# Substitutions in an antibody Fv against a Triticum urartu protein

The target is the reverse transcriptase zinc-binding domain-containing protein of Triticum urartu, possibly just one domain of it.

Target sequence: RHWRSPLEDNTCPLCHAQAREDIDHLFFTCQFSSRVWNYLQIQWLACLSPSECLIAASKSFGQPFFKEVVYLATWNVWLLRNGRIFRNERPTFATWRRNFIHDITLLSHRFKP

Starting Fv, numbered sequentially along each chain: VH: EVQLVESGGGLIQPGGSLRLSCAASGLTISLSFMSWVRQAPGKGLEWVSVIFLGGGTNYADSVKGRFTISRDNSKNTLYLQMNSLRAEDTAVYYCARNNGEFDSWGQGTLVTVSS VL: DIQMTQSPSSLSASVGDRVTITCQASQDVDVLLNWYQQKPGKAPKLLIYDADNLHTGVPSRFSGSGSGTDFTFTISSLQPEDIATYYCQQDDDQLYTFGQGTRLEIK

Folding the sequences together gives this model.
């Protein structure tokens, strides 16, 4: 599913590449999001279907909480995108990481050893 | 409150091996980025290794190929396997939570490599 | 590797003085620079993260500033309990390099 920004600019709000924003670019191919996945050590292989990519990445991750990590990572990318578009906030990796760490810390309290 | 308790330090001859442990409480190792940081007597801090959420690892050049970071999620414990030890590996070794910044530290365990 | 250079290596100051320590990165690290205090025989303690954010529980006399390659750590009014060695540390390249440290003493 693709959407067009209500803004006049067709550039990605996070990386400023001259590419139309869509879900694939925003979360997976954007320079900003690529830094997120490098930080998390998650590699998205060139796959024919989304489900095959998820299965392959989950297998490669090989650790508990893969779905939760991916959800929190993408959720925080989305929040930064919204901050840029609707509040003219500057999206930075430092802000994404701070927010992600906050969320993952909250999650860890539910799974105290 | 996060508590990190290192153990396994001691005196070892050059070429020997040691395994350090870091028992964690107040945090979940599998949902944390964890590091070892060392400090030679009278010297500064030196980052040694990191283990990421995905189990990937990275090492300082000075220890690459000799040290292995690992974790046991069921015991909530971080490890550092140190092989082929050299005199310059003599240091206090700290376990730390690595959010980019090191916001929680253990008390350290001393490793002395001497003939 | 990103190299971190602190200045000065050691410093003496009087109680109440403004103390400034600088840290220079060998390449642009944006704001991904942290500051630590270490007292003799103790583990380091985080003071400032992401260049200018005060860690929870750290007194307001401590502050940080800078971006890119040049960073400054300041104690606005030195207290006796601030005797320690101070370290900067970058976290931009996932190699987490520390500066060599600055030993702070009271005159």
């Amino acid at each position: 599913r693709h959407w067009r920004s209500p803004l006049e600019d067709n550039t990605c709000p996070l990386c400023h590449a001259q590419a139309r924003e869509d879900i694939d670019h925003l979360f997976f191919t954007c320079q900003f999001s690529s830094r997120v996945w490098n930080y998390l050590q998650i590699q998205w292989l060139a796959c024919l279907s989304p489900s095959e990519c998820l299965i392959a990445a989950s297998k490669s991750f090989g650790q508990p909480f893969f779905k939760e990590v991916v959800y929190l990572a993408t959720w925080n990318v989305w929040l930064l995108r919204n901050g840029r578009i609707f509040r003219n906030e500057r999206p930075t990796f430092a802000t994404w990481r701070r927010n992600f760490i906050h969320d993952i810390t909250l999650l860890s309290h539910r799974f105290k050893p | 409150e996060v508590q990190l308790v290192e153990s396994g330090g001691g005196l070892i001859q050059p070429g020997g091996s040691l395994r350090l442990s870091c028992a964690a409480s107040g945090l979940t190792i599998s949902l944390s980025f964890m590091s070892w940081v060392r400090q030679a007597p009278g010297k500064g801090l030196e980052w040694v290794s990191v283990i990421f959420l995905g189990g990937g690892t990275n090492y300082a050049d000075s220890v690459k190929g000799r040290f292995t970071i690992s974790r046991d999620n069921s015991k909530n414990t971080l490890y550092l396997q140190m092989n082929s030890l050299r005199a310059e590996d003599t240091a206090v070794y700290y376990c730390a939570r690595n959010n980019g910044e090191f916001d929680s530290w253990g008390q350290g365990t001393l490793v002395t490599v001497s003939s | 590797d990103i190299q971190m250079t602190q200045s000065p290596s050691s410093l003496s100051a009087s109680v109440g003085d403004r103390v400034t320590i600088t840290c220079q990165a060998s390449q642009d690290v944006d704001v991904l620079l942290n500051w630590y205090q270490q007292k003799p025989g103790k583990a380091p303690k985080l003071l400032i993260y992401d260049a200018d954010n005060l860690h929870t529980g750290v007194p307001s006399r401590f502050s940080g500033s800078g971006s890119g390659t040049d960073f400054t750590f300041t104690i606005s009014s030195l207290q006796p309990e601030d005797i320690a060695t101070y370290y900067c540390q970058q976290d931009d390249d996932q190699l987490y390099t520390f500066g060599q440290g600055t030993r702070l003493e009271i005159k």

Every structure and binding outcome described here comes from computation rather than experiment.

## Step 1: heavy E101D and light D91Q

Heavy E101D with light D91Q leaves predicted binding about the same. The shorter acid in CDR-H3 still forms a salt bridge with target R98, while light Q91 trades a salt bridge with target R97 for a backbone hydrogen bond. Light Q94 gains a hydrogen bond to the backbone of target N38, which may offset the loss. The starting Fv remains the working design.

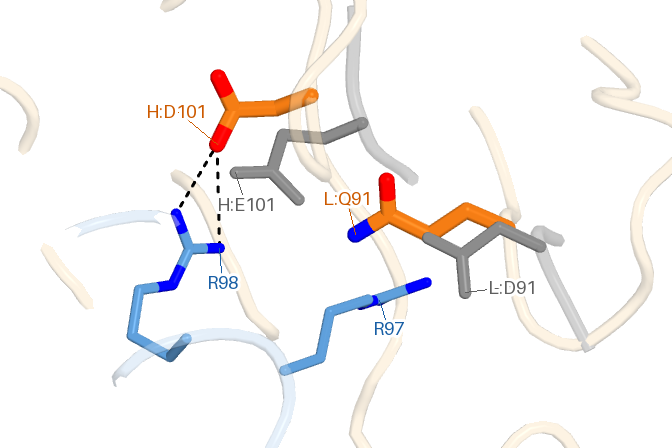
Light D91Q and heavy E101D beside target R97 and R98, with old side chains gray, new ones orange and target residues blue. Dashes in these pictures mark polar contacts in a single prediction; the text goes by what most predictions agree on, which may be fewer bonds.

## Step 2: heavy S30G

Heavy S30G makes no appreciable difference to predicted binding. This CDR-H1 serine only grazes target P64 and F65, and glycine keeps a faint contact with F65. The side chain probably contributes little, so there is little to lose. Serine stays.

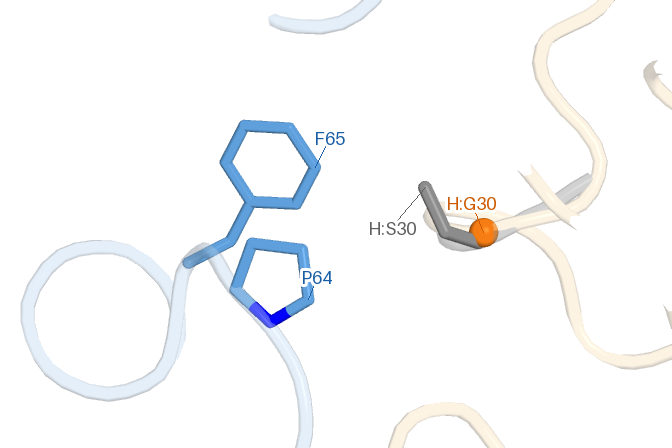
Heavy S30G beside target P64 and F65.

## Step 3: light V31F

With light V31F, predicted binding is essentially unchanged. The larger CDR-L1 side chain rests against target A94, which valine hardly reaches. However, heavy T28 loses its hydrogen bond to the backbone of target F111, and heavy F33 loses its packing against target I101. Gain and losses may cancel, and the substitution is not kept.

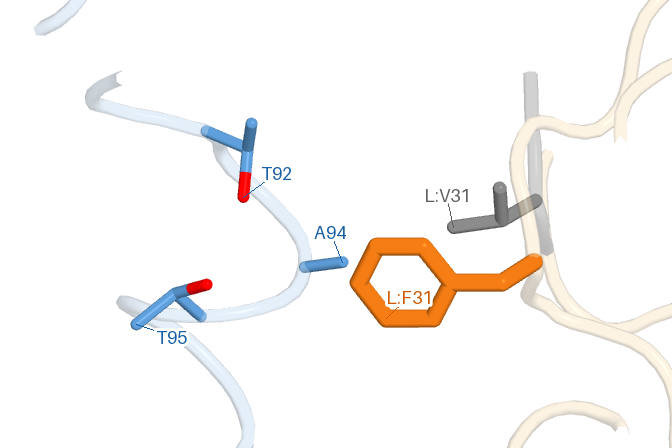
Light V31F with target T92, A94 and T95.

## Step 4: heavy G100Y and light L32I

Heavy G100Y with light L32I is predicted to bind far more weakly and is discarded. Beforehand, heavy G100 skims target R97 and light L32 lies against target A94. The variant cannot be placed reliably on the target, so contacts offer no explanation. Tyrosine might crowd CDR-H3, or the β-branched isoleucine might fit poorly in CDR-L1.

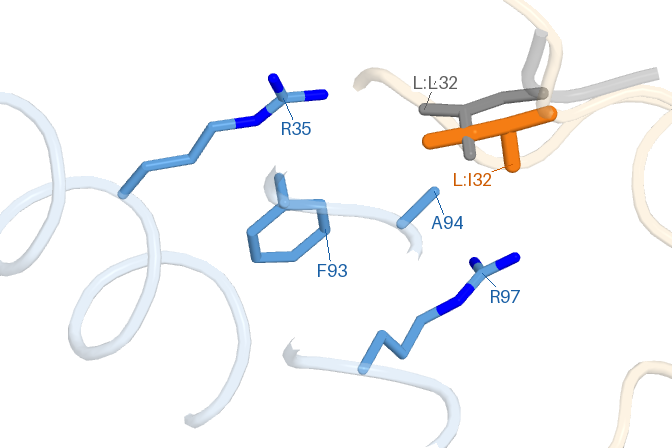
Light L32I with target R35, F93, A94 and R97.

## Step 5: heavy S30L

Heavy S30L is predicted to improve binding. Leucine settles against target P64 and F65, which serine only brushes. Covering these nonpolar rings with a hydrophobic side chain is the likely benefit. It appears to outweigh losing the heavy T28 hydrogen bond to the backbone of target F111 and the heavy N76 contact with target P113. Heavy L30 enters the working design.

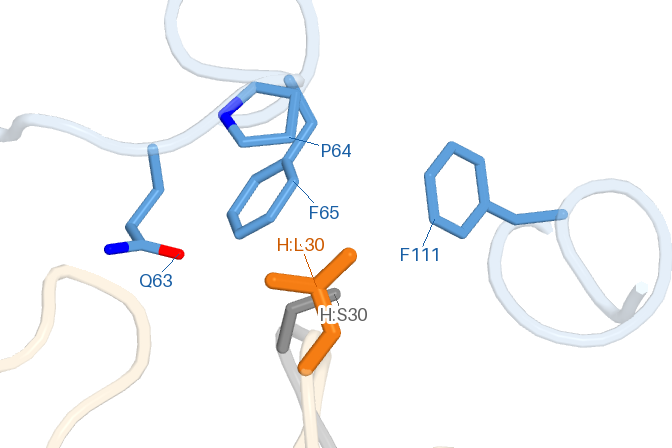
Heavy S30L with target Q63, P64, F65 and F111.

## Step 6: heavy L30E and light Q94L

Predicted binding holds steady with heavy L30E and light Q94L. Glutamate gives up target P64 but still lies against F65, perhaps through its methylene groups, which suggests that reaching F65 matters more than being wholly nonpolar. Light position 94 stays at the fringe, near target N38 and Y39. Neither substitution is carried forward.

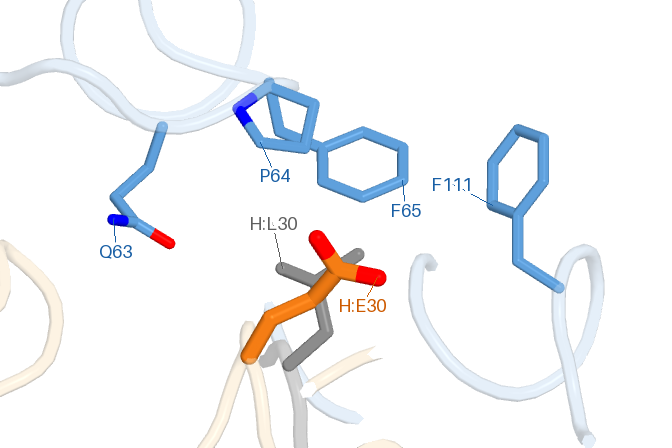
Heavy L30E with target Q63, P64, F65 and F111.

## Step 7: heavy T28N and heavy G54R

Together, heavy T28N and G54R are predicted to impair binding and are dropped. Both original residues make only marginal contact. Heavy N28 now hydrogen bonds with target S108 and the F111 backbone, while heavy R54, in CDR-H2, hydrogen bonds with target Q41 and S60 and leans on F61.

These added contacts do not explain the result. One possibility is that immobilizing a long, charged side chain and stripping away its water costs more than the contacts repay.

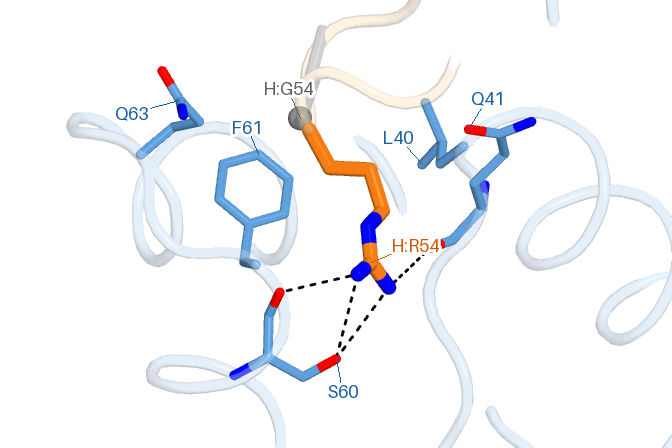
Heavy G54R with target L40, Q41, S60, F61 and Q63.

## Step 8: light D92Y

Light D92Y is predicted to bind about as tightly as the working design. A CDR-L3 salt bridge with target R35 gives way to tyrosine packing against the same arginine. Heavy L53 also gains contact with target I104, and light Q94 a hydrogen bond to target Q41. Arginine can pair with an acid or an aromatic ring, and either seems acceptable here. Aspartate is retained.

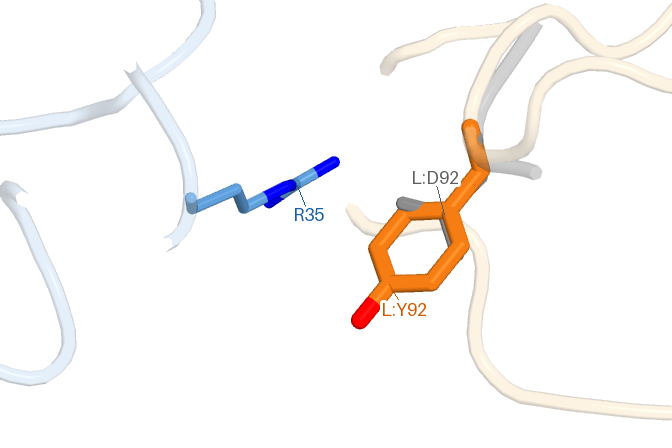
Light D92Y beside target R35.

## Step 9: heavy G54S and light L32F

With heavy G54S and light L32F, predicted binding is stronger. Unlike glycine, heavy S54 hydrogen bonds to target Q41 and sits snugly against F61. Light F32 extends across target F93, A94 and R97, where leucine covers only A94. Elsewhere, heavy G26 and T28 gain hydrogen bonds with target H109 and S108, respectively.

A broad ring plausibly suits the aromatic and arginine surfaces, and a small hydroxyl the glutamine, but their contributions cannot be separated. Both substitutions join the working design.

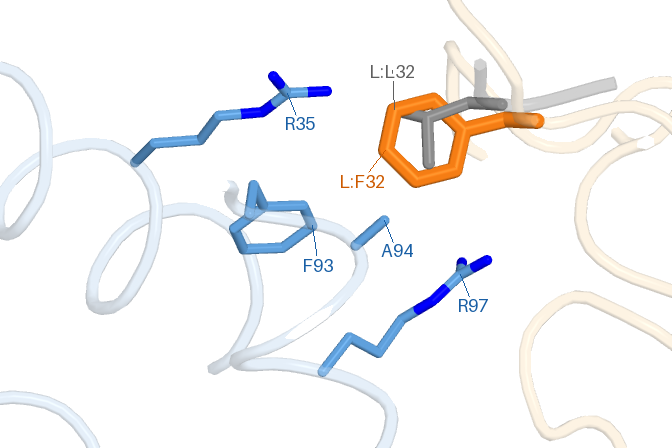
Light L32F with target R35, F93, A94 and R97.

## Step 10: heavy S32D and light Y49L

The variant carrying heavy S32D and light Y49L is predicted to bind more weakly. Heavy D32 turns a slight contact with target S108 into a hydrogen bond, and light L49, in the framework, still meets target R98. However, heavy T28 loses hydrogen bonds to the backbone of target S108 and F111, though it now rests against F111, and heavy F33 loses target I101.

A charge may be unwelcome here, or leucine may partner arginine less well than tyrosine does. Neither is kept.

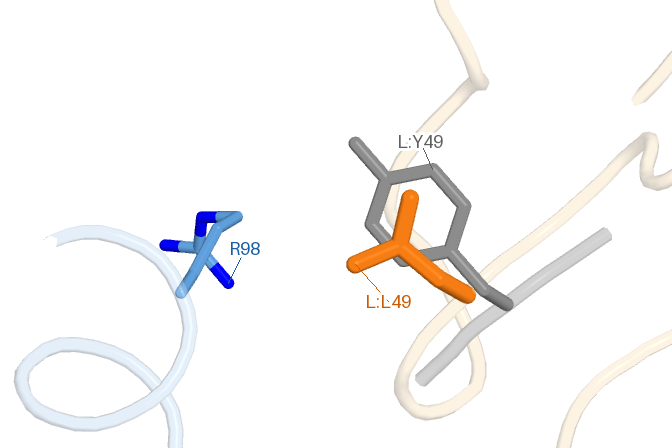
Light Y49L beside target R98.

## Step 11: heavy L27F and heavy S32Y

Heavy L27F with S32Y is predicted to bind more tightly. Heavy position 27 remains peripheral, whereas Y32 goes well beyond serine's reach, lying against target I104 and S108 and hydrogen bonding to T105. Heavy G26 and T28 give up some hydrogen bonds.

Tyrosine's ring and hydroxyl seem suited to this partly nonpolar, partly polar helix face, although no variant isolates their effect. The working design takes both substitutions.

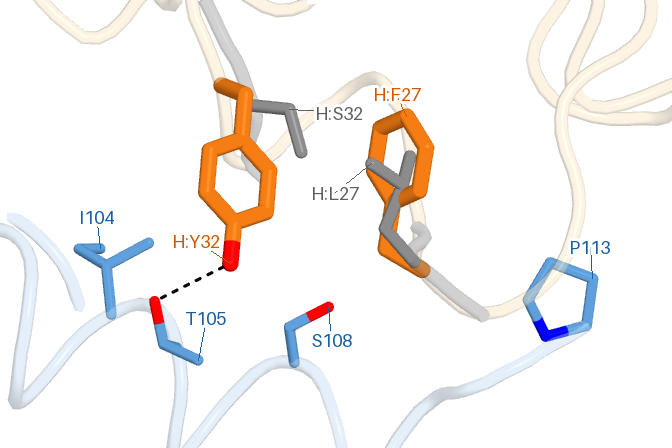
Heavy S32Y and L27F with target I104, T105, S108 and P113.

## Step 12: heavy G26W and light F32K

Predicted binding is much weaker with heavy G26W and light F32K. The tryptophan finds no stable partner. Lysine loses the ring's contacts with target F93, A94 and R97 and brings a positive charge near target R35. Light D92 loses its salt bridge to that arginine, while light D93 picks up target R35, Y39 and R97. Lost packing and repulsion are plausible causes, though the tryptophan may contribute. Both are rejected.

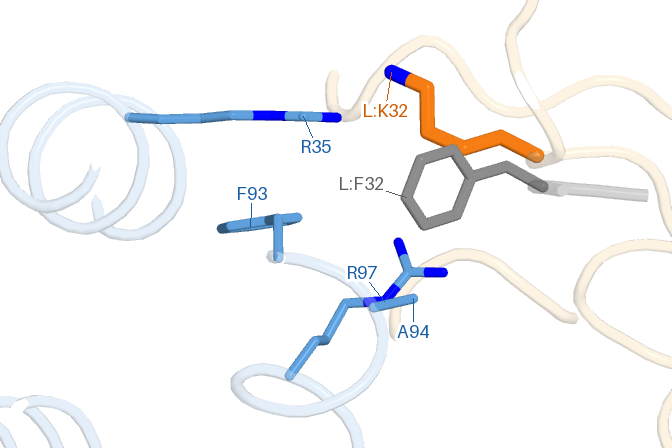
Light F32K with target R35, F93, A94 and R97.

## Step 13: heavy L31S and heavy S54D

Heavy L31S and S54D together are predicted to impair binding severely and are set aside. The modelled complex is too uncertain to give new contacts. In the working design, heavy L31 nestles among target F65, I104, L107 and S108, a largely hydrophobic site that serine would probably underfill. Aspartate would also put a charge beside target F61. Either change, or both, could be responsible.

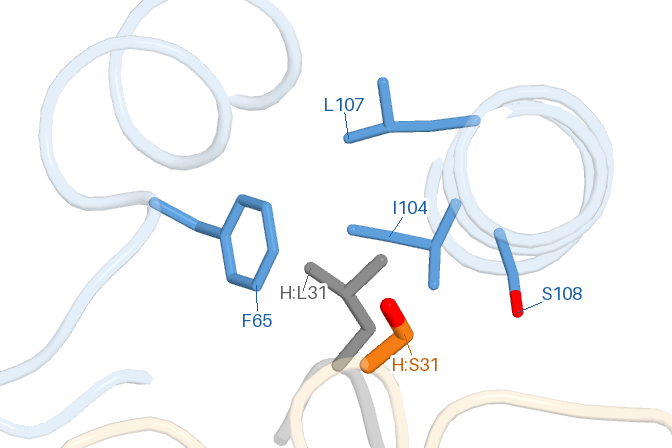
Heavy L31S, overlaid on the earlier design's pose, with target F65, I104, L107 and S108.

## Step 14: heavy Y32F and heavy N99K

Heavy Y32F with N99K has little effect on predicted binding. Phenylalanine loses the hydrogen bond to target T105 but covers I104, T105 and S108, suggesting that the ring matters more than the hydroxyl. Heavy K99 contacts target I101, as asparagine does. The working design is unchanged.

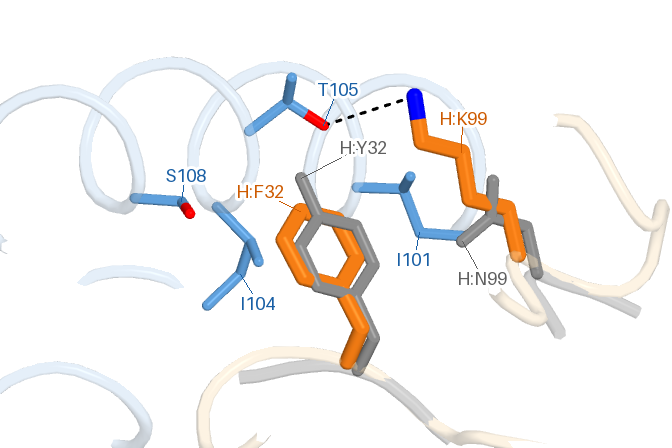
Heavy Y32F and N99K with target I101, I104, T105 and S108.

## Step 15: heavy F52S and light F32G

Combining heavy F52S and light F32G makes predicted binding far weaker. Heavy S52 replaces packing against target Q41 with a hydrogen bond, and light G32 has no lasting contact with the target. Heavy T28 and Y32 also lose contacts on the target helix around S108, while heavy L53 and S54 gain some elsewhere. Removing both rings probably sacrifices too much buried surface, and neither substitution is adopted.

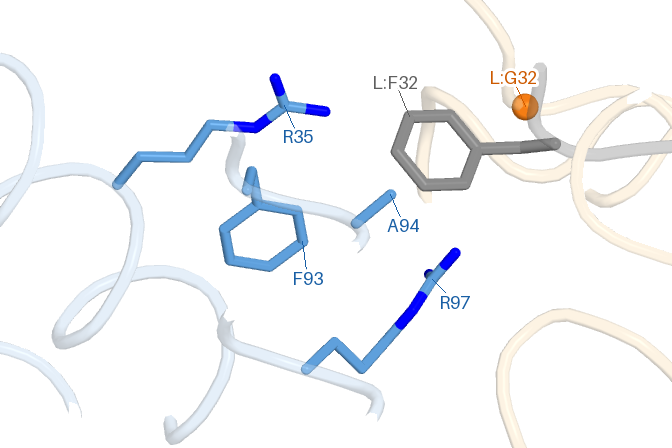
Light F32G with target R35, F93, A94 and R97.

## The final design

The best design overall carries heavy L27F, S30L, S32Y and G54S plus light L32F. It is predicted to bind far more tightly than the starting Fv, and its interface is modelled with confidence.

Final sequence: VH: EVQLVESGGGLIQPGGSLRLSCAASGFTILLYFMSWVRQAPGKGLEWVSVIFLSGGTNYADSVKGRFTISRDNSKNTLYLQMNSLRAEDTAVYYCARNNGEFDSWGQGTLVTVSS VL: DIQMTQSPSSLSASVGDRVTITCQASQDVDVFLNWYQQKPGKAPKLLIYDADNLHTGVPSRFSGSGSGTDFTFTISSLQPEDIATYYCQQDDDQLYTFGQGTRLEIK

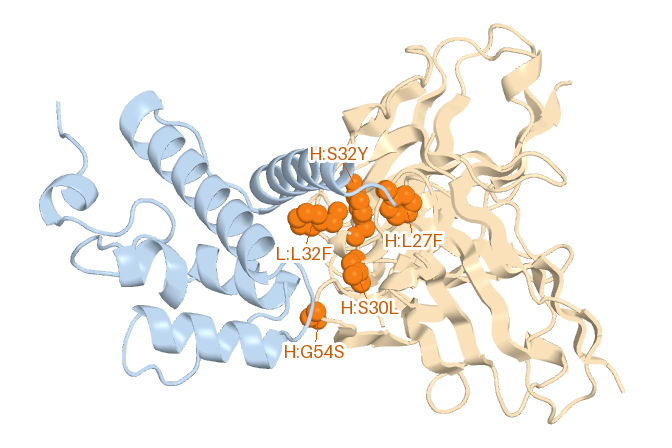
The whole final complex, with the target pale blue, the binder pale orange and side chains that differ from the start as orange spheres.

## What this target wants from a binder

The predictions favor a hydrophobic stretch in CDR-H1: a side chain such as leucine at heavy 30 to reach target F65, leucine at heavy 31 among target F65, I104 and L107, and an aromatic ring at heavy 32 along target I104 and S108. They also favor phenylalanine at light 32 over target F93, A94 and R97, and phenylalanine at heavy 52 with a small, neutral serine at heavy 54 near target Q41. Of these positions, only heavy 30 is tested alone, so the other preferences are inferred from paired substitutions.

Acids at light 50, 91 and 92 complement target R35, R97 and R98, with light Y49 lying against R98. Light 91 also tolerates glutamine, and light 92 tyrosine.

The predictions argue against shrinking heavy L31, heavy F52 or light F32, and against charges at heavy 32, heavy 54 or light 32. Extra hydrogen bonds alone are a poor guide, since each gain in predicted binding here comes with added packing against the target's nonpolar side chains.